Designing an antibody against ribosomal protein uS8

How does an antibody grip a surface where charged and polar side chains, comfortable in water, mingle with a few hydrophobic ones? That is the problem at this site of helices and loops on small ribosomal subunit protein uS8 from Nitrosopumilus maritimus. Every structure and binding change here is a computed prediction, not an observation.

Target: MPATNILANLFVTLYNNETRRKGECTILPTSKLGIEVLKTLQKDGYIGEFEHIDDKRGGKFKIKLLAKITKCGAISPRFKVKTDEFNNWEQQYLPAYDRGMLLVTTNQGVMSHHEATQKGIGGFLIGYVY

Starting antibody Fv: VH: EVQLVQSGAEVKKPGSSVKVSCKASGGTFSNYKMSWVRQAPGQGLEWMGGIFPSDGFTNYAQKFQGRVTITADESTSTAYMELSSLRSEDTAVYYCARTNINYGSFDSWGQGTLVTVSS VL: NFMLTQPHSVSESPGKTVTISCTRSSGNIKSYYVYWYQQRPGSAPTTVIYRYSNRPSGVPDRFSGSIDSSSNSASLTISGLKTEDEADYYCQSYDHGIKQYVFGGGTKLTVL

Numbering is sequential along each chain. Antibody residues are marked HC (heavy chain) or LC (light chain), and unmarked residues belong to the target. Each round makes swaps in the template, the best design so far.

Q: Round 1 tries HC F57W/LC Y32K on the starting design, which has no reliable placement on the target. Should I worry about binding?

A: It is predicted to stay just as poor, so the template stands. There are no dependable contacts to interpret.

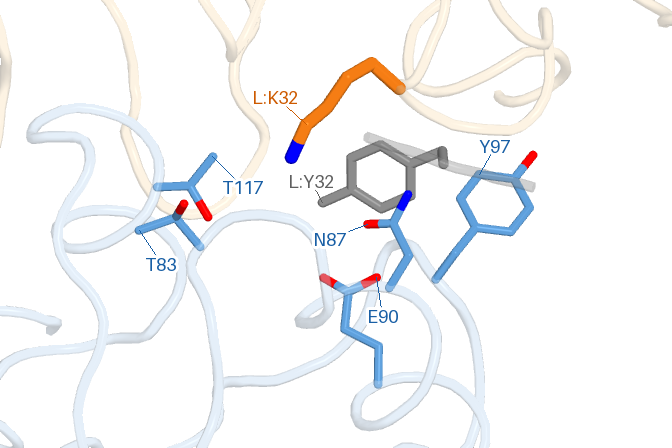
LC Y32K, old side chain gray and new orange, with target Thr83, Asn87, Glu90, Tyr97 and Thr117 in blue. These views use one predicted model apiece and draw its polar contacts as dashes; the text counts only contacts that most of the models share.

Q: If we introduce HC F52Y, whose original contacts are also unknown, should we expect improvement?

A: No, expect an equally poor binder. The added hydroxyl leaves the placement uncertain and is dropped.

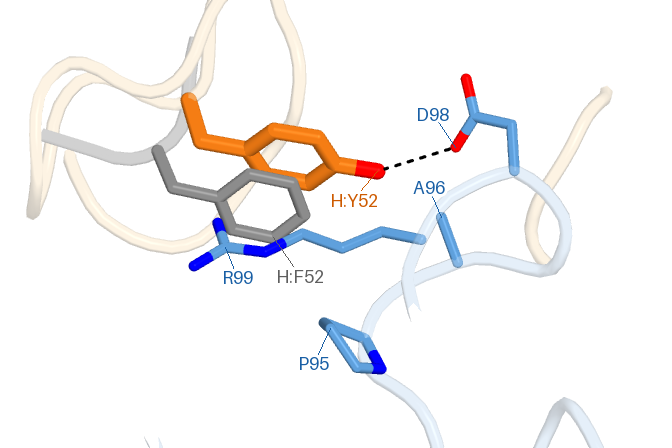
HC F52Y with target Pro95, Ala96, Asp98 and Arg99.

Q: How does LC Y94I compare with the template?

A: Its predicted binding is no better and no worse. It too fails to settle on the target, and is set aside.

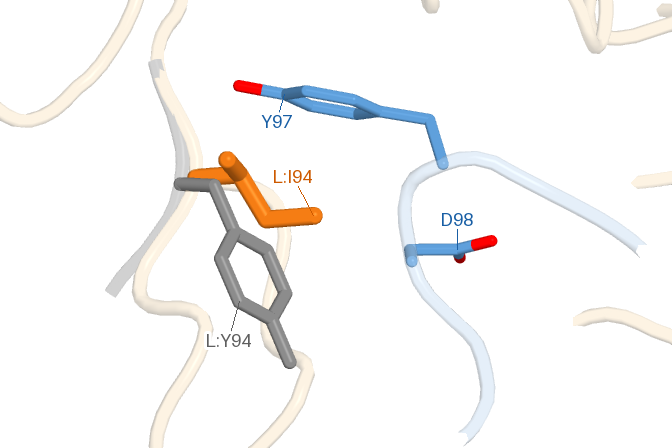
LC Y94I, with the old binder overlaid on the new pose, near target Tyr97 and Asp98.

Q: Might LC K99R, replacing a lysine with no established partners, damage binding?

A: No, it is predicted to enhance it, and this becomes the template. The antibody now docks credibly, with LC Arg99 lying against His114 and hydrogen bonding to it. Arginine's broad, flat tip probably suits that ring better than lysine's small amine.

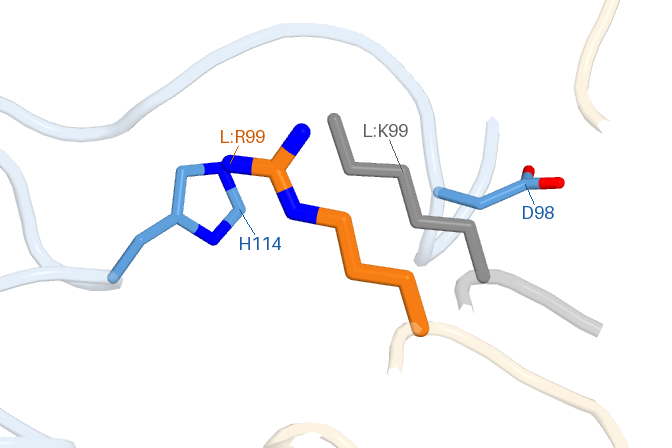
LC K99R with target Asp98 and His114.

Q: HC Phe52 rests on Pro95, Ala96 and Arg99, while LC Asn28 grazes Asp84. Should we expect HC F52Q/LC N28Y to help?

A: No, expect a steep decline and no reliable docking, so the template stays. Losing the phenyl ring's packing is a plausible cause, though the new tyrosine could contribute.

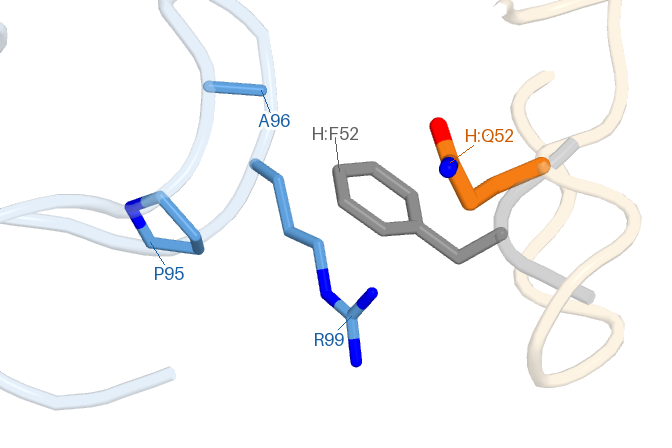
HC F52Q with target Pro95, Ala96 and Arg99.

Q: HC Asn102 brushes Gln91, and LC Tyr32 contacts Asn87, Glu90 and Tyr97, hydrogen bonding to Glu90. How does HC N102F/LC Y32A compare with the template?

A: Its predicted binding falls far short, and it is discarded. With no trustworthy structure, we cannot separate the bulk added in one loop from the ring removed in the other.

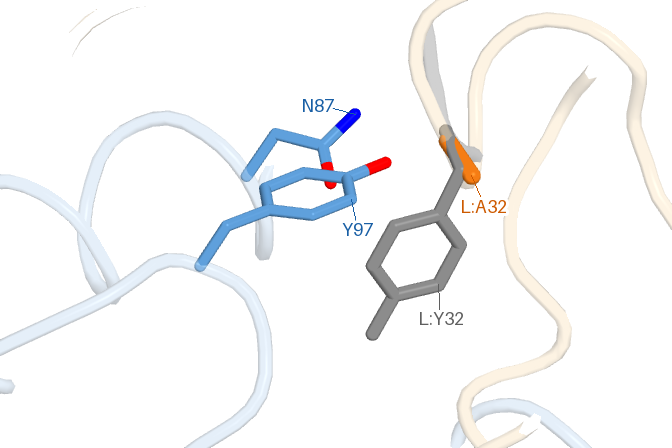
LC Y32A, with the old binder overlaid on the new pose, near target Asn87 and Tyr97.

Q: LC Lys30 just reaches Asp84, and LC Tyr35 hydrogen bonds to Gln91 and Tyr97. Should LC K30R/LC Y35F worry me?

A: Yes, binding is predicted to worsen sharply, and neither swap is kept. Docking becomes uncertain, perhaps because phenylalanine lacks the bonding hydroxyl, although the arginine may share the blame.

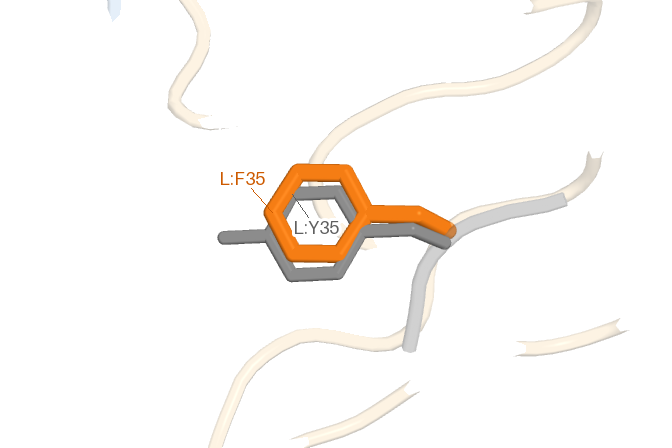
LC Y35F, with the old binder overlaid on the new pose and no target residue near enough to draw.

Q: LC Tyr94 lies against Tyr97 and Asp98 and bonds to the Tyr97 backbone. LC Tyr101 also meets Tyr97. Would LC Y94V/LC Y101N improve the binder?

A: No, expect a large decline, leaving the template unchanged. No convincing fit remains, possibly because the smaller side chains cannot enclose Tyr97 as the rings do.

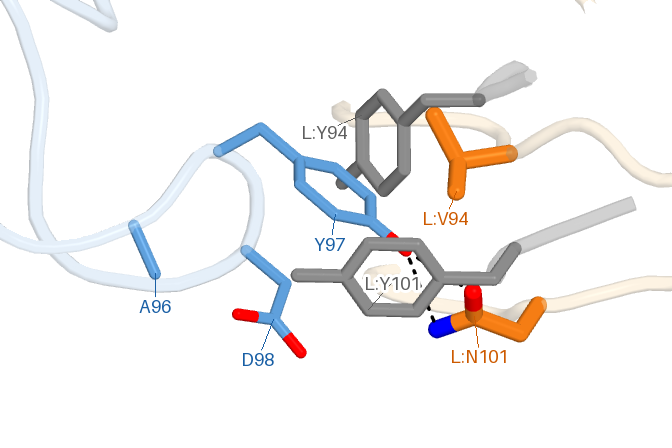
LC Y94V/LC Y101N with target Ala96, Tyr97 and Asp98.

Q: HC Phe57 leans on Arg99, and HC Gly104 skims Tyr97. How does HC F57Y/HC G104R measure up?

A: It outperforms the template in the prediction, and both swaps carry forward. HC Tyr57 still leans on Arg99, while HC Arg104 lies along Gln91, Ala96 and Tyr97 and hydrogen bonds to the Leu94 backbone. Elsewhere, LC Tyr33 gains a bond to Asn88 and LC Tyr101 to Asp98, while HC Ile101 leaves Pro95 and LC His96 loses its bond to His114. Arginine filling empty space is an appealing explanation, but this round does not isolate it.

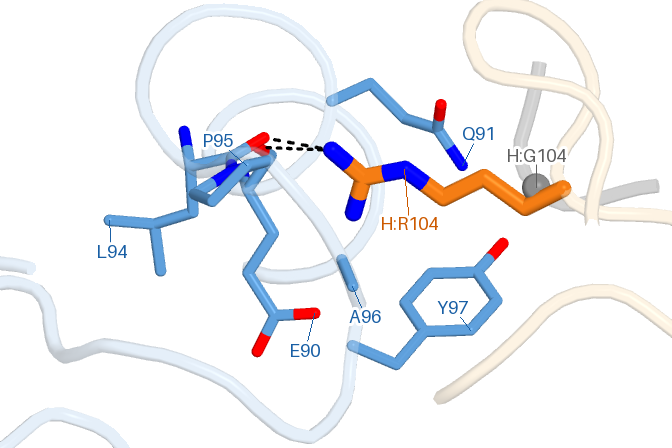
HC G104R with target Glu90, Gln91, Leu94, Pro95, Ala96 and Tyr97.

Q: HC Asn59 touches and hydrogen bonds to Asp98, and LC Tyr94 still holds Tyr97 and Asp98. Could HC N59Y/LC Y94N wreck binding?

A: Yes, predicted binding is far worse, so the pair is rejected. The model finds no dependable fit. Tyrosine may crowd Asp98, asparagine may leave Tyr97 poorly covered, or both.

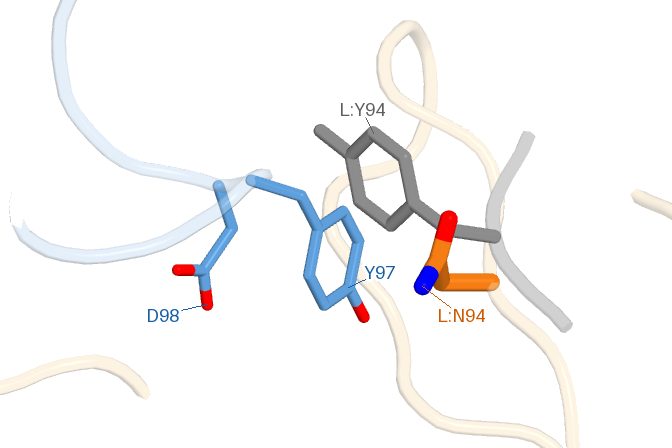
LC Y94N with target Tyr97 and Asp98.

Q: HC Asn102 only brushes Gln91, whereas HC Arg104 spans Gln91, Leu94, Ala96 and Tyr97. Should we expect a gain from HC N102F/HC R104G?

A: No, expect a heavy loss and uncertain docking, so the template holds. Removing the arginine probably costs something, yet an earlier template docks with glycine there. That also casts suspicion on the phenylalanine, shared with round 6.

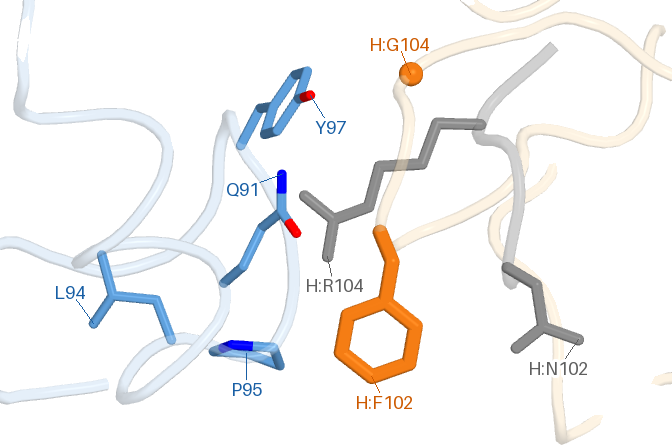
HC N102F/HC R104G, with the old binder overlaid on the new pose, near target Gln91, Leu94, Pro95 and Tyr97.

Q: HC Asn59 bonds to Asp98, and LC Tyr33 contacts Asn87 and Gln91 while bonding to Asn88. Where does HC N59Y/LC Y33T stand against the template?

A: It falls far below in modelled binding and is dropped. Its placement is unreliable. Both swaps replace a hydrogen-bonding partner, so either could be responsible.

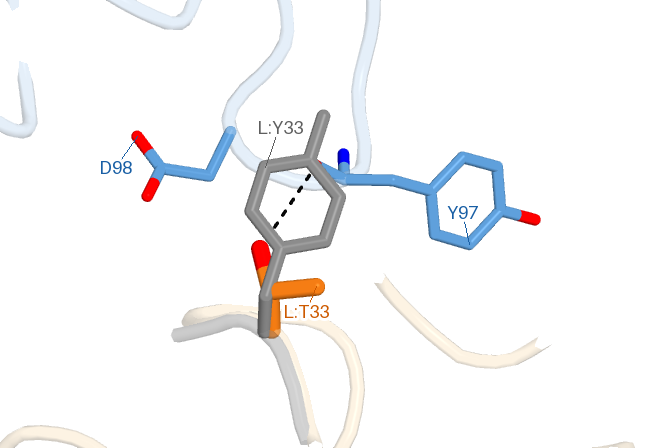
LC Y33T, with the old binder overlaid on the new pose, near target Tyr97 and Asp98.

Q: LC Tyr32 hydrogen bonds to Glu90, and LC Tyr94 to the Tyr97 backbone. Should I be worried about LC Y32A/LC Y94F?

A: No, binding is predicted to improve greatly, making this the template. Both bonds vanish. LC Ala32 merely grazes Asn87, but LC Phe94 keeps a ring against Tyr97 and Asp98. HC Arg104 trades its Ala96 contact for a bond to the Gln91 backbone, and LC His96 regains its bond to His114. Perhaps the ring at LC 94 matters more than its hydroxyl, and trimming lets the loops settle, though neither swap earns sole credit. The alanine from round 6 is evidently acceptable in this setting.

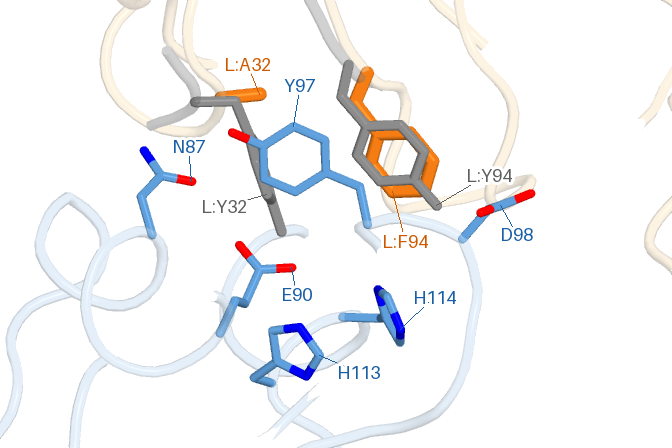
LC Y32A/LC Y94F with target Asn87, Glu90, Tyr97, Asp98, His113 and His114.

Q: If we introduce HC N102A, where asparagine lightly touches Gln91, should the binder improve?

A: No, expect no meaningful change, and the template stays. Alanine touches Gln91 just as lightly, suggesting the amide adds little. HC Arg104 shifts a backbone bond from Gln91 to Glu90, HC Ile101 returns to Pro95, and LC Tyr35 releases Tyr97, changes that may cancel out.

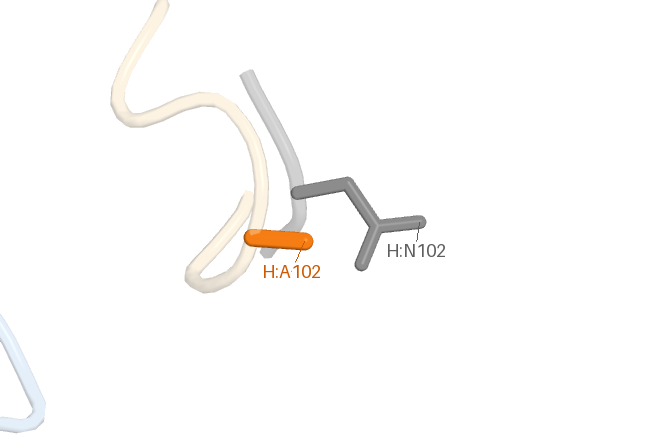
HC N102A, with no target residue near enough to draw.

Q: LC Ser31 skims Thr83, Asn87 and Thr117, while LC Tyr101 covers Tyr97 and Asp98 and bonds to Asp98. How does LC S31Y/LC Y101N compare?

A: Its predicted affinity falls short of the template's, so it is not kept. LC Tyr31 rests on Thr83 and Thr117, and LC Asn101 bonds to Tyr97 and Asp98. However, LC 101 and HC Asn59 no longer press against Asp98, and LC Tyr35 loses its bond to Tyr97. The new contacts may not repay the lost aromatic cover, though either swap could be at fault.

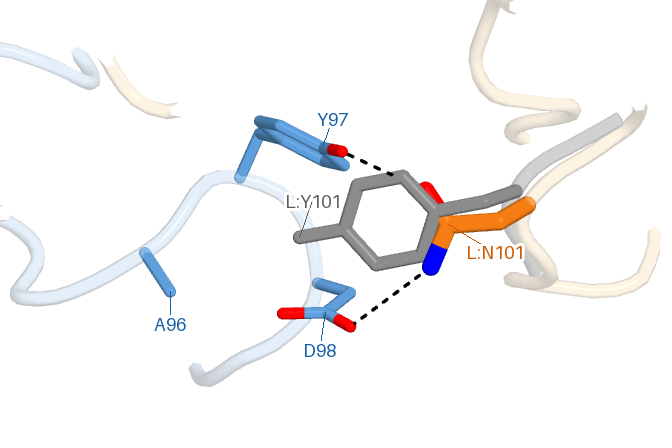
LC Y101N with target Ala96, Tyr97 and Asp98.

Q: HC Arg104 bonds to the Gln91 and Leu94 backbones, while LC Ser31 makes only glancing contacts. Is HC R104I/LC S31Q cause for concern?

A: Yes, binding is predicted to worsen severely, and the template remains. No credible docking survives. Isoleucine's side chain cannot form those bonds, a likely reason, although the glutamine is not tested alone.

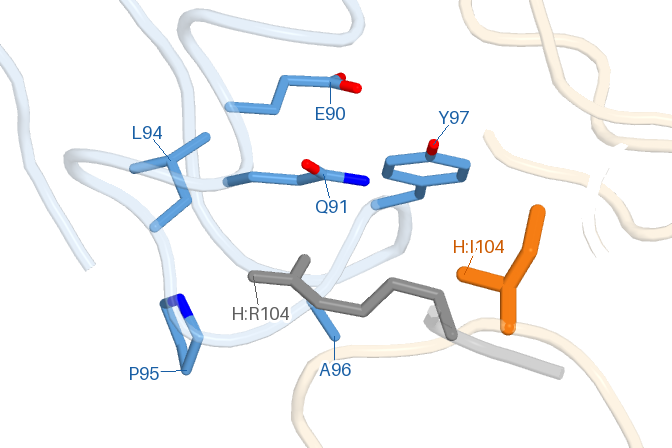
HC R104I with target Glu90, Gln91, Leu94, Pro95, Ala96 and Tyr97.

Q: LC Arg99 now forms a salt bridge with Asp44 and lies against His114, while HC Tyr57 rests on target Arg99. Should we expect improvement from HC Y57W/LC R99Y?

A: No, expect a large decline, so both swaps are dropped. The placement becomes uncertain, perhaps because tyrosine cannot pair charges with Asp44 or because tryptophan is too bulky.

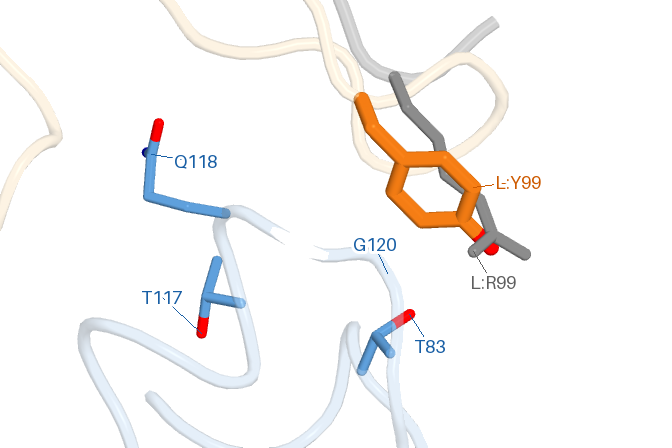
LC R99Y, with the old binder overlaid on the new pose, near target Thr83, Thr117, Gln118 and Gly120.

The best design is the template from round 13, carrying HC F57Y/G104R and LC Y32A/Y94F/K99R. It is predicted to bind far better than the start, through a confidently modelled interface.

Final design: VH: EVQLVQSGAEVKKPGSSVKVSCKASGGTFSNYKMSWVRQAPGQGLEWMGGIFPSDGYTNYAQKFQGRVTITADESTSTAYMELSSLRSEDTAVYYCARTNINYRSFDSWGQGTLVTVSS VL: NFMLTQPHSVSESPGKTVTISCTRSSGNIKSAYVYWYQQRPGSAPTTVIYRYSNRPSGVPDRFSGSIDSSSNSASLTISGLKTEDEADYYCQSFDHGIRQYVFGGGTKLTVL

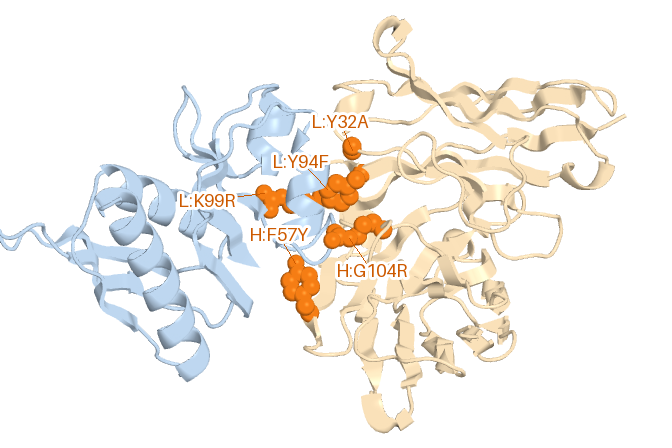
The whole final complex, with the target pale blue, the antibody pale orange and the side chains that differ from the start as orange spheres.

The predictions favor aromatic cover for the target loop from Pro95 to Arg99: LC Phe94 and LC Tyr101 against Tyr97 and Asp98, LC Tyr35 on Tyr97, HC Phe52 over Pro95 and Ala96, and HC Tyr57 beside Arg99. They also favor matching that loop's charges and polar groups, with HC Lys33 and HC Asn59 at Asp98, and HC Asp55 at Arg99.

Around this core, they favor arginine at HC 104 to reach the Gln91 and Leu94 backbones, and at LC 99 to meet Asp44 and His114, the only gain traced to a single swap. Hydrogen bonds from LC Tyr33 to Asn88, LC Arg51 to Gln91 and LC His96 to His114 complete the rim, while LC 32 can be small.

The warnings come from paired swaps and are less certain. The predictions argue against removing the core rings, replacing either arginine with an uncharged residue, stripping the phenolic groups of LC 33 or LC 35, and putting bulky aromatics at HC 59 or HC 102.